Mutating a nanobody against the transcriptional activator HlyU

The target, HlyU from Alphaproteobacteria (possibly a single domain of it): MSLFSKLFGGGGGGKSAAPQPVEYNGFHIIPEPMGADGGFRLAARIEREVNGETRSHHLIRADVIRDKAEAEKAAIEKAKQMIDQQGERIFD

The starting binder, a 124-residue nanobody: EVQLVESGGRLVRTGGSLRLSCAASGFTDSIISMGWFRQAPGKEREVVAAIRLRIDAIWHADFVKGRFTISRDNAKNTVYLQMNSLKPEDTAVYYCAAGADIRSGGGYIIRLYWGQGTQVTVSS

Structure prediction before any mutation:
């Protein structure tokens, strides 16, 4: 695992109360709920190493969910759907 | 461009404490993660602790768990490493690192930036 991946992957032993990256089919999904009127806007960052570089896509939806944990879960589900449909083309 | 400046490294005795600081400047809005690495003579650079800034997700390497704590200033792009119960084995150059989201073609890549390092020496 590269030094770069260790900075972003959270593969060490320590944990915090904040959400951890979710690994899915070789992608890392990081929920990043955005504060909005009435709750949290669905957002996530989708990352993968491709040809020695870490590629990134910032998924942002118009949907707003009152509960933060549910917004995080929904963002992860949307990210998984996008990965299933597009694979690495998500970075195009 | 992102620049990182570490400070706080010095000579301390076994059992002592030390706080390292890392201030980021330049195009800091693109920074998504910061952390600390160290490199002892003859060894490979290893991660010590990291934080993803937008979600405040923090992790520490097992070999420093309970002794070192990464933190950040909420209003600034500054991270700290509080180092307690220092041992001679902690002697190393400590590097700050930042990952920044950079546009590349139709998407983004995450580029890694490094500071020049700050020497921490723990004596018996």
């Amino acid at each position: 695992m590269s030094l770069f991946s260790k900075l972003f992957g959270g593969g060490g032993g320590g944990k915090s109360a904040a959400p951890q990256p979710v690994e899915y089919n070789g992608f890392h999904i990081i929920p990043e709920p955005m504060g909005a009127d009435g709750g949290f806007r669905l957002a996530a960052r989708i990352e993968r190493e491709v040809n020695g570089e870490t590629r990134s896509h910032h998924l942002i939806r118009a949907d707003v969910i009152r509960d933060k944990a549910e917004a995080e879960k929904a963002a992860i589900e949307k990210a998984k759907q996008m990965i299933d449909q597009q694979g690495e083309r998500i970075f195009d | 461009e992102v620049q990182l400046v570490e400070s706080g490294g010095r000579l301390v005795r076994t059992g002592g404490s030390l706080r390292l600081s890392c201030a980021a400047s330049g195009f800091t809005d693109s920074i998504i993660s910061m952390g600390w690495f160290r490199q002892a003579p003859g060894k490979e650079r290893e991660v010590v602790a990291a934080i993803r800034l937008r979600i405040d997700a923090i992790w520490h390497a097992d070999f420093v768990k309970g002794r070192f704590t990464i933190s950040r200033d909420n209003a600034k792009n500054t991270v700290y490493l509080q180092m307690n119960s220092l041992k001679p084995e902690d002697t190393a150059v400590y590097y700050c690192a930042a990952g920044a989201d950079i546009r590349s073609g139709g998407g983004y890549i995450i580029r890694l930036y490094w500071g020049q390092g700050t020497q921490v020496t723990v004596s018996s």

The site had two kinds of surface. A helix near the target's N-terminus offered hydrophobic Leu3, Phe4, Leu7 and Phe8 to binder residues including Phe37, Leu112 and Trp114. Nearby lay a more polar surface of strands and loops, where CDR2 met target Glu32, Arg45 and Glu47, and CDR3 made backbone hydrogen bonds with target Thr54 and Ser56.

Residues are numbered sequentially along each chain, with no antibody scheme applied. All structures and changes in binding were computed, and none was measured. Each design was made from, and compared with, the best one so far, called the reference.

The first design, G35F in CDR1, ranked worse than the starting nanobody. Binder Gly35 had only grazed target Leu7, and with phenylalanine there the complex could not be modelled with confidence. An aromatic ring suits a hydrophobic helix chemically, but there was probably too little room for one at this position.

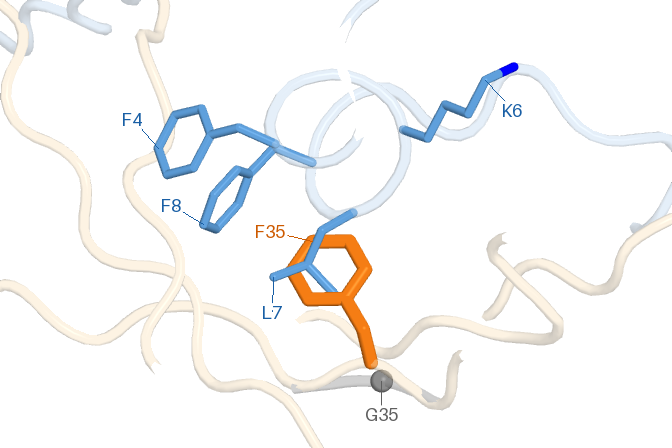
G35F laid onto the earlier design's pose, with the old side chain gray, the new one orange, and target Phe4, Lys6, Leu7 and Phe8 blue. Throughout, dashed lines are the polar contacts of just the one model drawn; the description keeps to bonds found in a majority of the models.

R52N in CDR2 was predicted to impair binding. Binder Arg52 had rested against target Ile30 and formed a salt bridge with Glu47, despite lying near the target's positive Arg45. The variant had no reliable pose. Asparagine is shorter and neutral, so it could not replace the salt bridge and may have lacked the reach for the packing too.

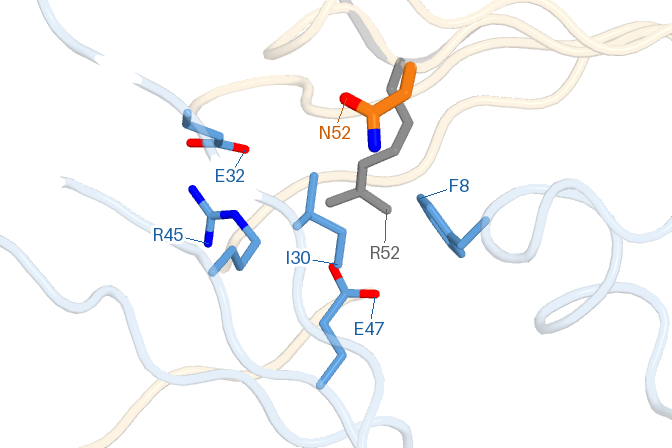
R52N superimposed on the earlier pose, with target Ile30, Arg45 and Glu47.

I55R, also in CDR2, underperformed in silico. Binder Ile55 had lain against target Glu32. An arginine might in principle have paired with that glutamate, but no convincing binding geometry emerged. The position may have depended on compact hydrophobic packing, even with a charged neighbour.

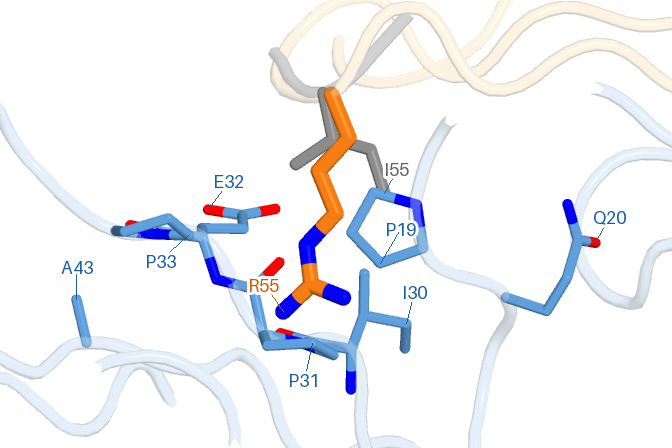
I55R placed on the earlier pose, with target Pro19, Ile30, Glu32 and Pro33.

The next design, R52V, was inferior by the score. It removed the binder arginine that had contacted target Ile30 and Glu47, and the nanobody's placement became uncertain. A polar and a hydrophobic replacement had now both fallen short, suggesting that this reference needed the arginine's length, its charge, or both.

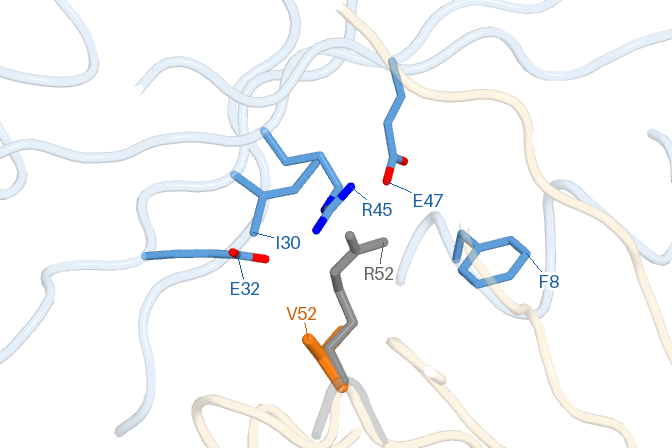
R52V overlaid on the earlier pose, beside target Phe8, Ile30, Arg45 and Glu47.

G99V in CDR3 ranked about level with the reference and was not kept. Where binder Gly99 had just brushed target Leu7 and Phe8, valine packed against Phe4 and Leu7. Binder Arg54 and Ala57 also picked up contacts with target Met34 and Ala18, respectively. However, binder Ser33 lost its packing against target Phe8, while binder Arg52 left target Ile30 and switched its salt bridge from Glu47 to Glu32. The gains and losses apparently cancelled.

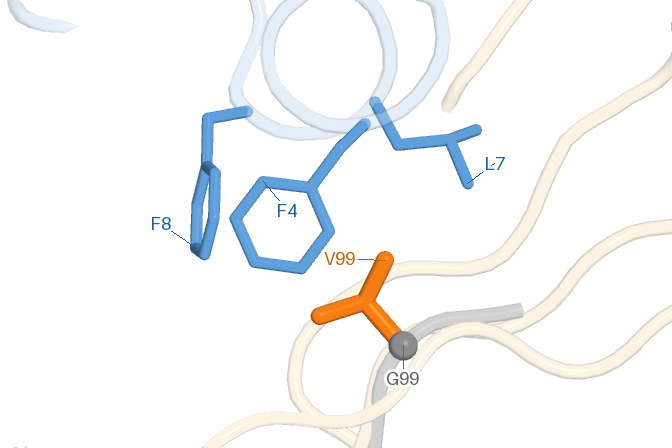
G99V with target Phe4, Leu7 and Phe8.

G107W, further along CDR3, was expected to reduce affinity. Binder Gly107 had made marginal contact with target Phe91, and the tryptophan variant gave no trustworthy complex. A large, rigid ring may have been hard to accommodate there, even beside another aromatic residue.

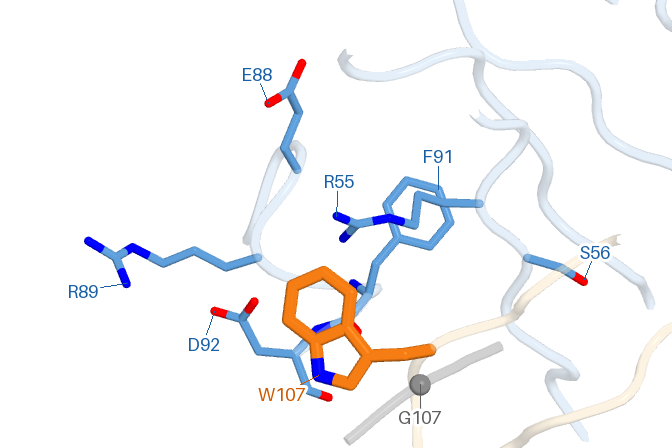
G107W laid onto the earlier pose, with target Arg55, Ser56, Phe91 and Asp92.

I51R in CDR2 ranked better and became the new reference. Neither the old isoleucine nor the new arginine made a persistent contact with the target, so the contacts did not explain the gain. An indirect effect on the shape of CDR2 was possible, but that was only a guess.

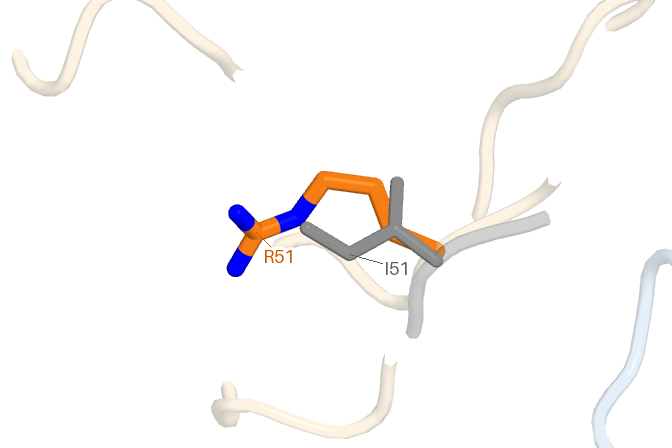
I51R, with no target residue close enough to be drawn.

On this new background, I110A in CDR3 was predicted to impair binding. Binder Ile110 had packed against target Glu47 and Thr54 and shared a backbone hydrogen bond with Thr54. With alanine, the model no longer settled on a dependable pose. Alanine can make the same backbone bond, so the likelier loss was the branched side chain, whose packing may have held this stretch against the target strand.

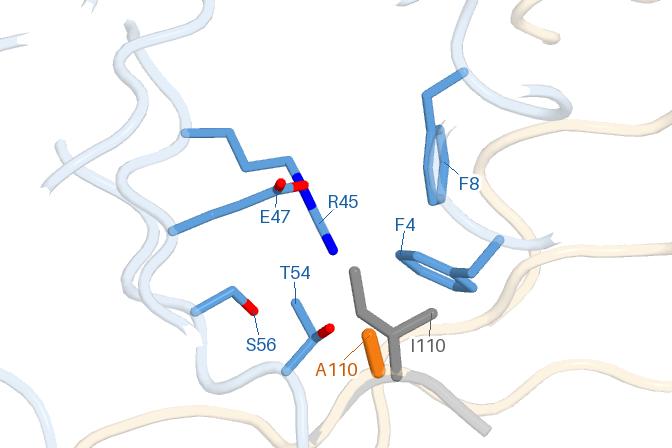
I110A with target Phe4, Phe8, Glu47, Thr54 and Ser56.

G35A made essentially no difference by the score, and glycine stayed. Binder Gly35 had been at the edge of contact with target Leu7, and alanine found no consistent partner. Together with G35F, this suggested that the position could accept a methyl group, though without benefit, and had little space for a ring.

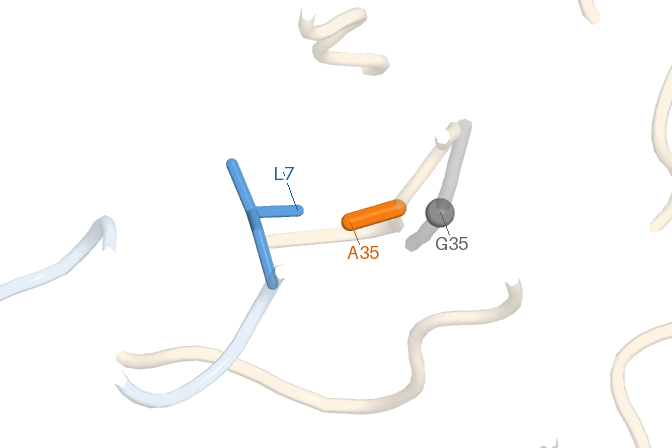
G35A with target Leu7.

D56I in CDR2 underperformed the reference in silico. Binder Asp56 had only skimmed target Ser16, Ala18 and Pro19, yet the isoleucine variant could not be placed reliably. Such light contacts offered little explanation. Aspartate often supports turns that a beta-branched residue fits poorly, so the cost may have arisen within the binder's own loop.

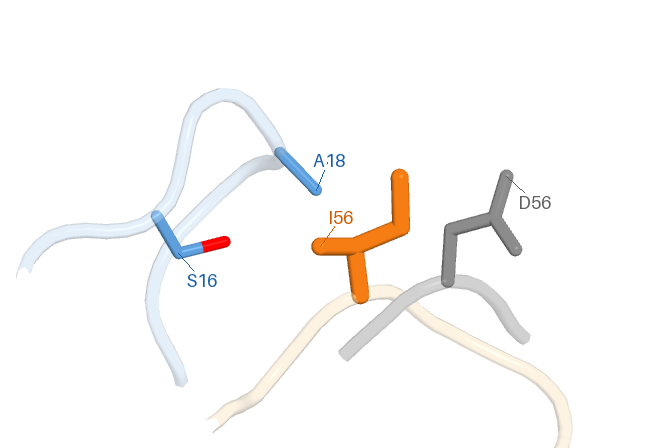
D56I with target Ser16 and Ala18.

R54E, a charge reversal in CDR2, ranked far worse. Binder Arg54 had sat close to target Arg45, so on paper a glutamate would have turned repulsion into attraction. Instead, no credible pose remained. Target Glu32 was also in the neighbourhood and may have repelled the new carboxylate. Judging the position by a single charge pair would have been misleading.

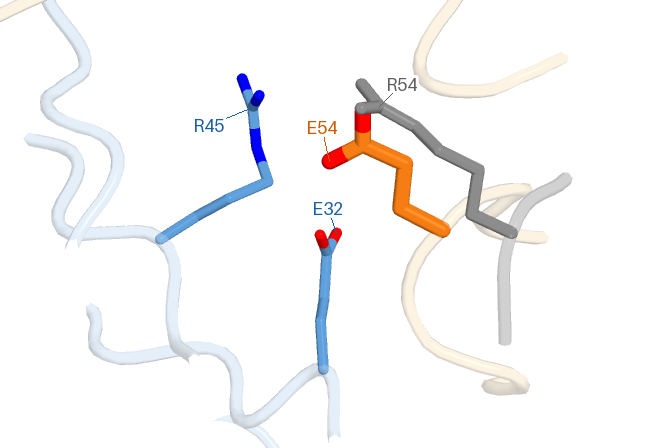
R54E superimposed on the earlier pose, with target Glu32 and Arg45.

G107K was predicted to improve binding, making I51R/G107K the reference. Binder Gly107 had scarcely reached target Ser56 and Phe91, whereas lysine formed a salt bridge with Asp92 and lay against Arg55. Binder Tyr108 gained a backbone hydrogen bond with target Phe91, and binder Asp62 came to rest against target Gly13. These gains seemingly outweighed the proximity of the lysine's charge to that of Arg55. Unlike tryptophan, lysine is slender and flexible, which probably let it fit while reaching an acidic partner.

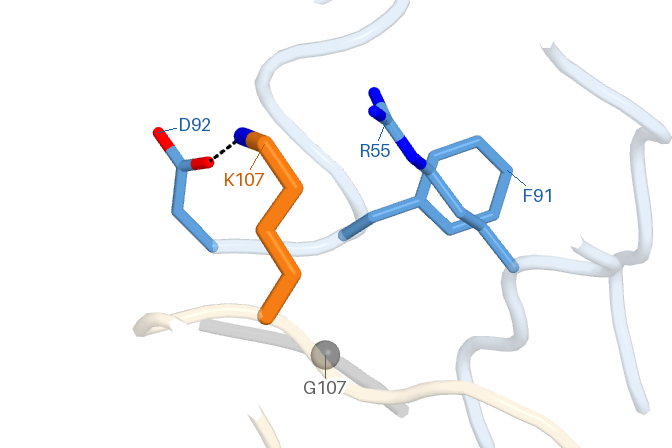
G107K, with the old binder laid onto the new pose beside target Arg55, Phe91 and Asp92.

I109V in CDR3 was inferior by the score. Valine kept the packing against target Glu53 that binder Ile109 had made, while the contact with target Gly13 passed from binder Asp62 to binder Trp59. The side chain was only one carbon smaller, and these shifts gave no clear reason for the drop.

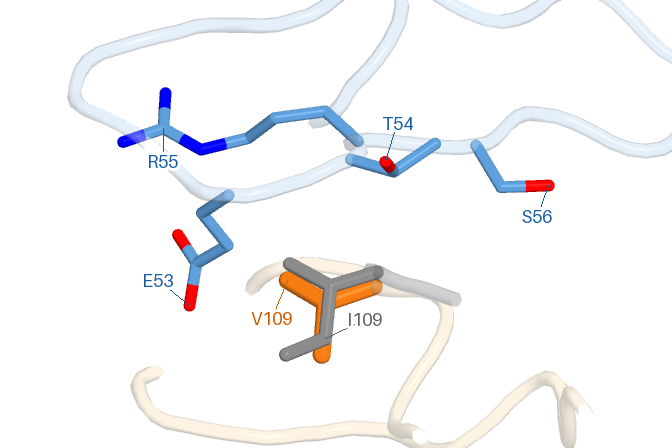
I109V with target Glu53, Thr54, Arg55 and Ser56.

G99E outperformed the reference in silico by a wide margin and was carried forward. Binder Gly99 had made only glancing contact with target Leu7. Glutamate hydrogen-bonded to target Ser2 and to the backbone of Leu3 and Phe4, and it also packed against Phe4. Those residues lay at the start of the helix, where backbone NH groups lack their usual partners and a negative charge is favorable. The carboxylate therefore probably capped the helix, something valine could not have done.

The surrounding contacts shifted as well. Binder Phe37 gained target Phe4, binder Val47 moved from target Lys6 to Leu7, and binder Arg54 reached target Met34. Meanwhile binder Ala50 lost target Leu7, and binder Arg52 lost target Ile30.

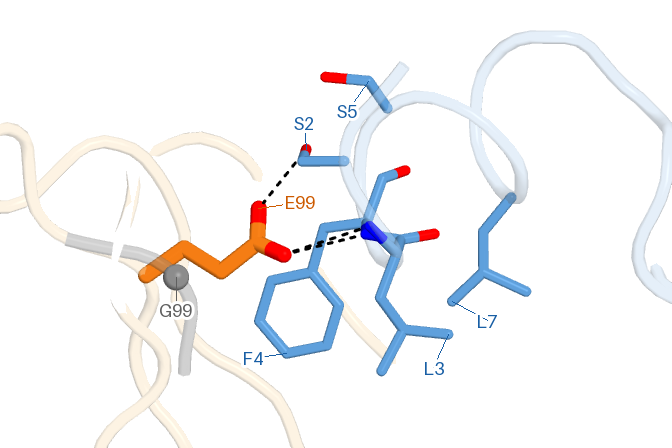
G99E with target Ser2, Leu3, Phe4, Ser5 and Leu7.

W59I in CDR2 was expected to leave affinity about unchanged and was not adopted. Binder Trp59 had hydrogen-bonded to the backbone of target Leu7 and spread across Leu7, Phe8, Gly12, Gly14, Lys15 and Ser16. Isoleucine kept only the packing with Leu7, Phe8 and Ser16, and binder His60 lost its backbone bond to target Lys15. New hydrophobic contacts may have compensated, as binder Ala50 and Ala57 met target Phe8 and binder Ala97 met target Phe4.

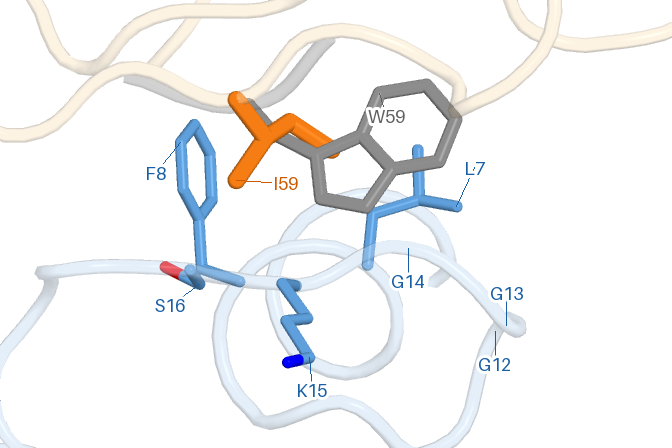
W59I with target Leu7, Phe8 and the stretch from Gly12 to Ser16.

R52M ranked about the same, so arginine remained. In this reference, binder Arg52 no longer bridged to target Glu47. It hydrogen-bonded to target Ser5 and leaned on Phe8, still near Arg45. Methionine preserved the Phe8 contact, and binder Ala50 gained one too. Binder Arg54 traded target Met34 for a salt bridge with Glu32 and came close to Arg45, while binder Asp101 lost its salt bridge to that arginine. Methionine's length may explain why it was tolerated when asparagine and valine were not, although the background had also changed.

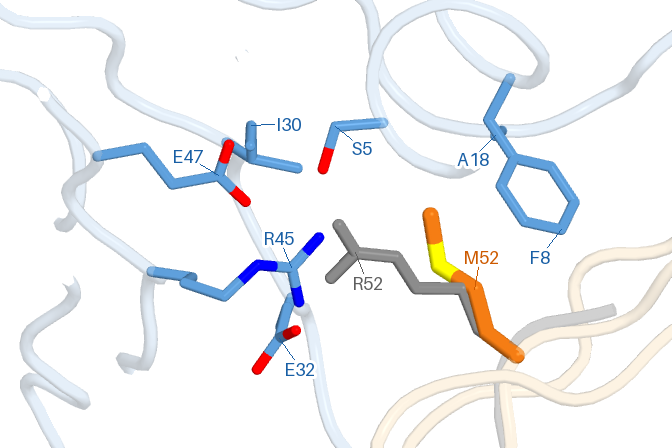
R52M with target Ser5, Phe8, Glu32 and Arg45.

I109V, now on the reference containing G99E, was neither superior nor inferior by the score, and isoleucine was retained. Both side chains packed against target Glu53 and Arg55. The same mutation had ranked worse earlier, so its effect seemed to depend on context, perhaps because better anchoring elsewhere made the missing carbon less important.

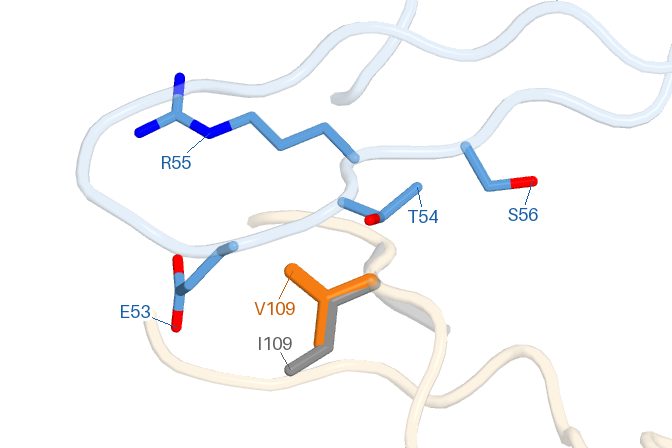
I109V beside target residues Glu53 through Ser56.

The best design overall was I51R/G99E/G107K, which ranked far better than the starting nanobody and had a confidently predicted interface.

Its sequence: EVQLVESGGRLVRTGGSLRLSCAASGFTDSIISMGWFRQAPGKEREVVAARRLRIDAIWHADFVKGRFTISRDNAKNTVYLQMNSLKPEDTAVYYCAAEADIRSGGKYIIRLYWGQGTQVTVSS

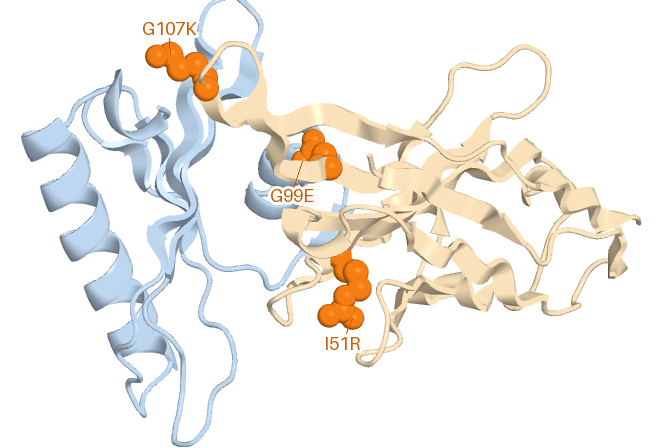
The whole final complex, with the target pale blue, the binder pale orange, and the side chains of I51R/G99E/G107K as orange spheres.

The predictions favored a binder that engaged both ends of the target chain. The largest gain came from glutamate at binder position 99, facing the start of the target's N-terminal helix. At the other end, they favored a flexible, positive lysine at binder position 107, within reach of target Asp92. Arginine at binder position 51 also helped, for no evident structural reason.

Around these, the models favored hydrophobic cover for the helix, supplied by binder Phe37, Val47 and Trp59, with isoleucine an acceptable alternative at 59. Binder Tyr108 and Ile110 held the backbone pairing with the target strand, and binder Asp101 paired with target Arg45. Isoleucine was preferred to the replacements tried at binder positions 55 and 110 and was the safer choice at 109, while position 52 appeared to suit a long side chain.

The predictions disfavored large aromatic rings at binder positions 35 and 107, short side chains at 52 and 110, arginine at 55, isoleucine in place of Asp56 and, most strongly, glutamate at 54.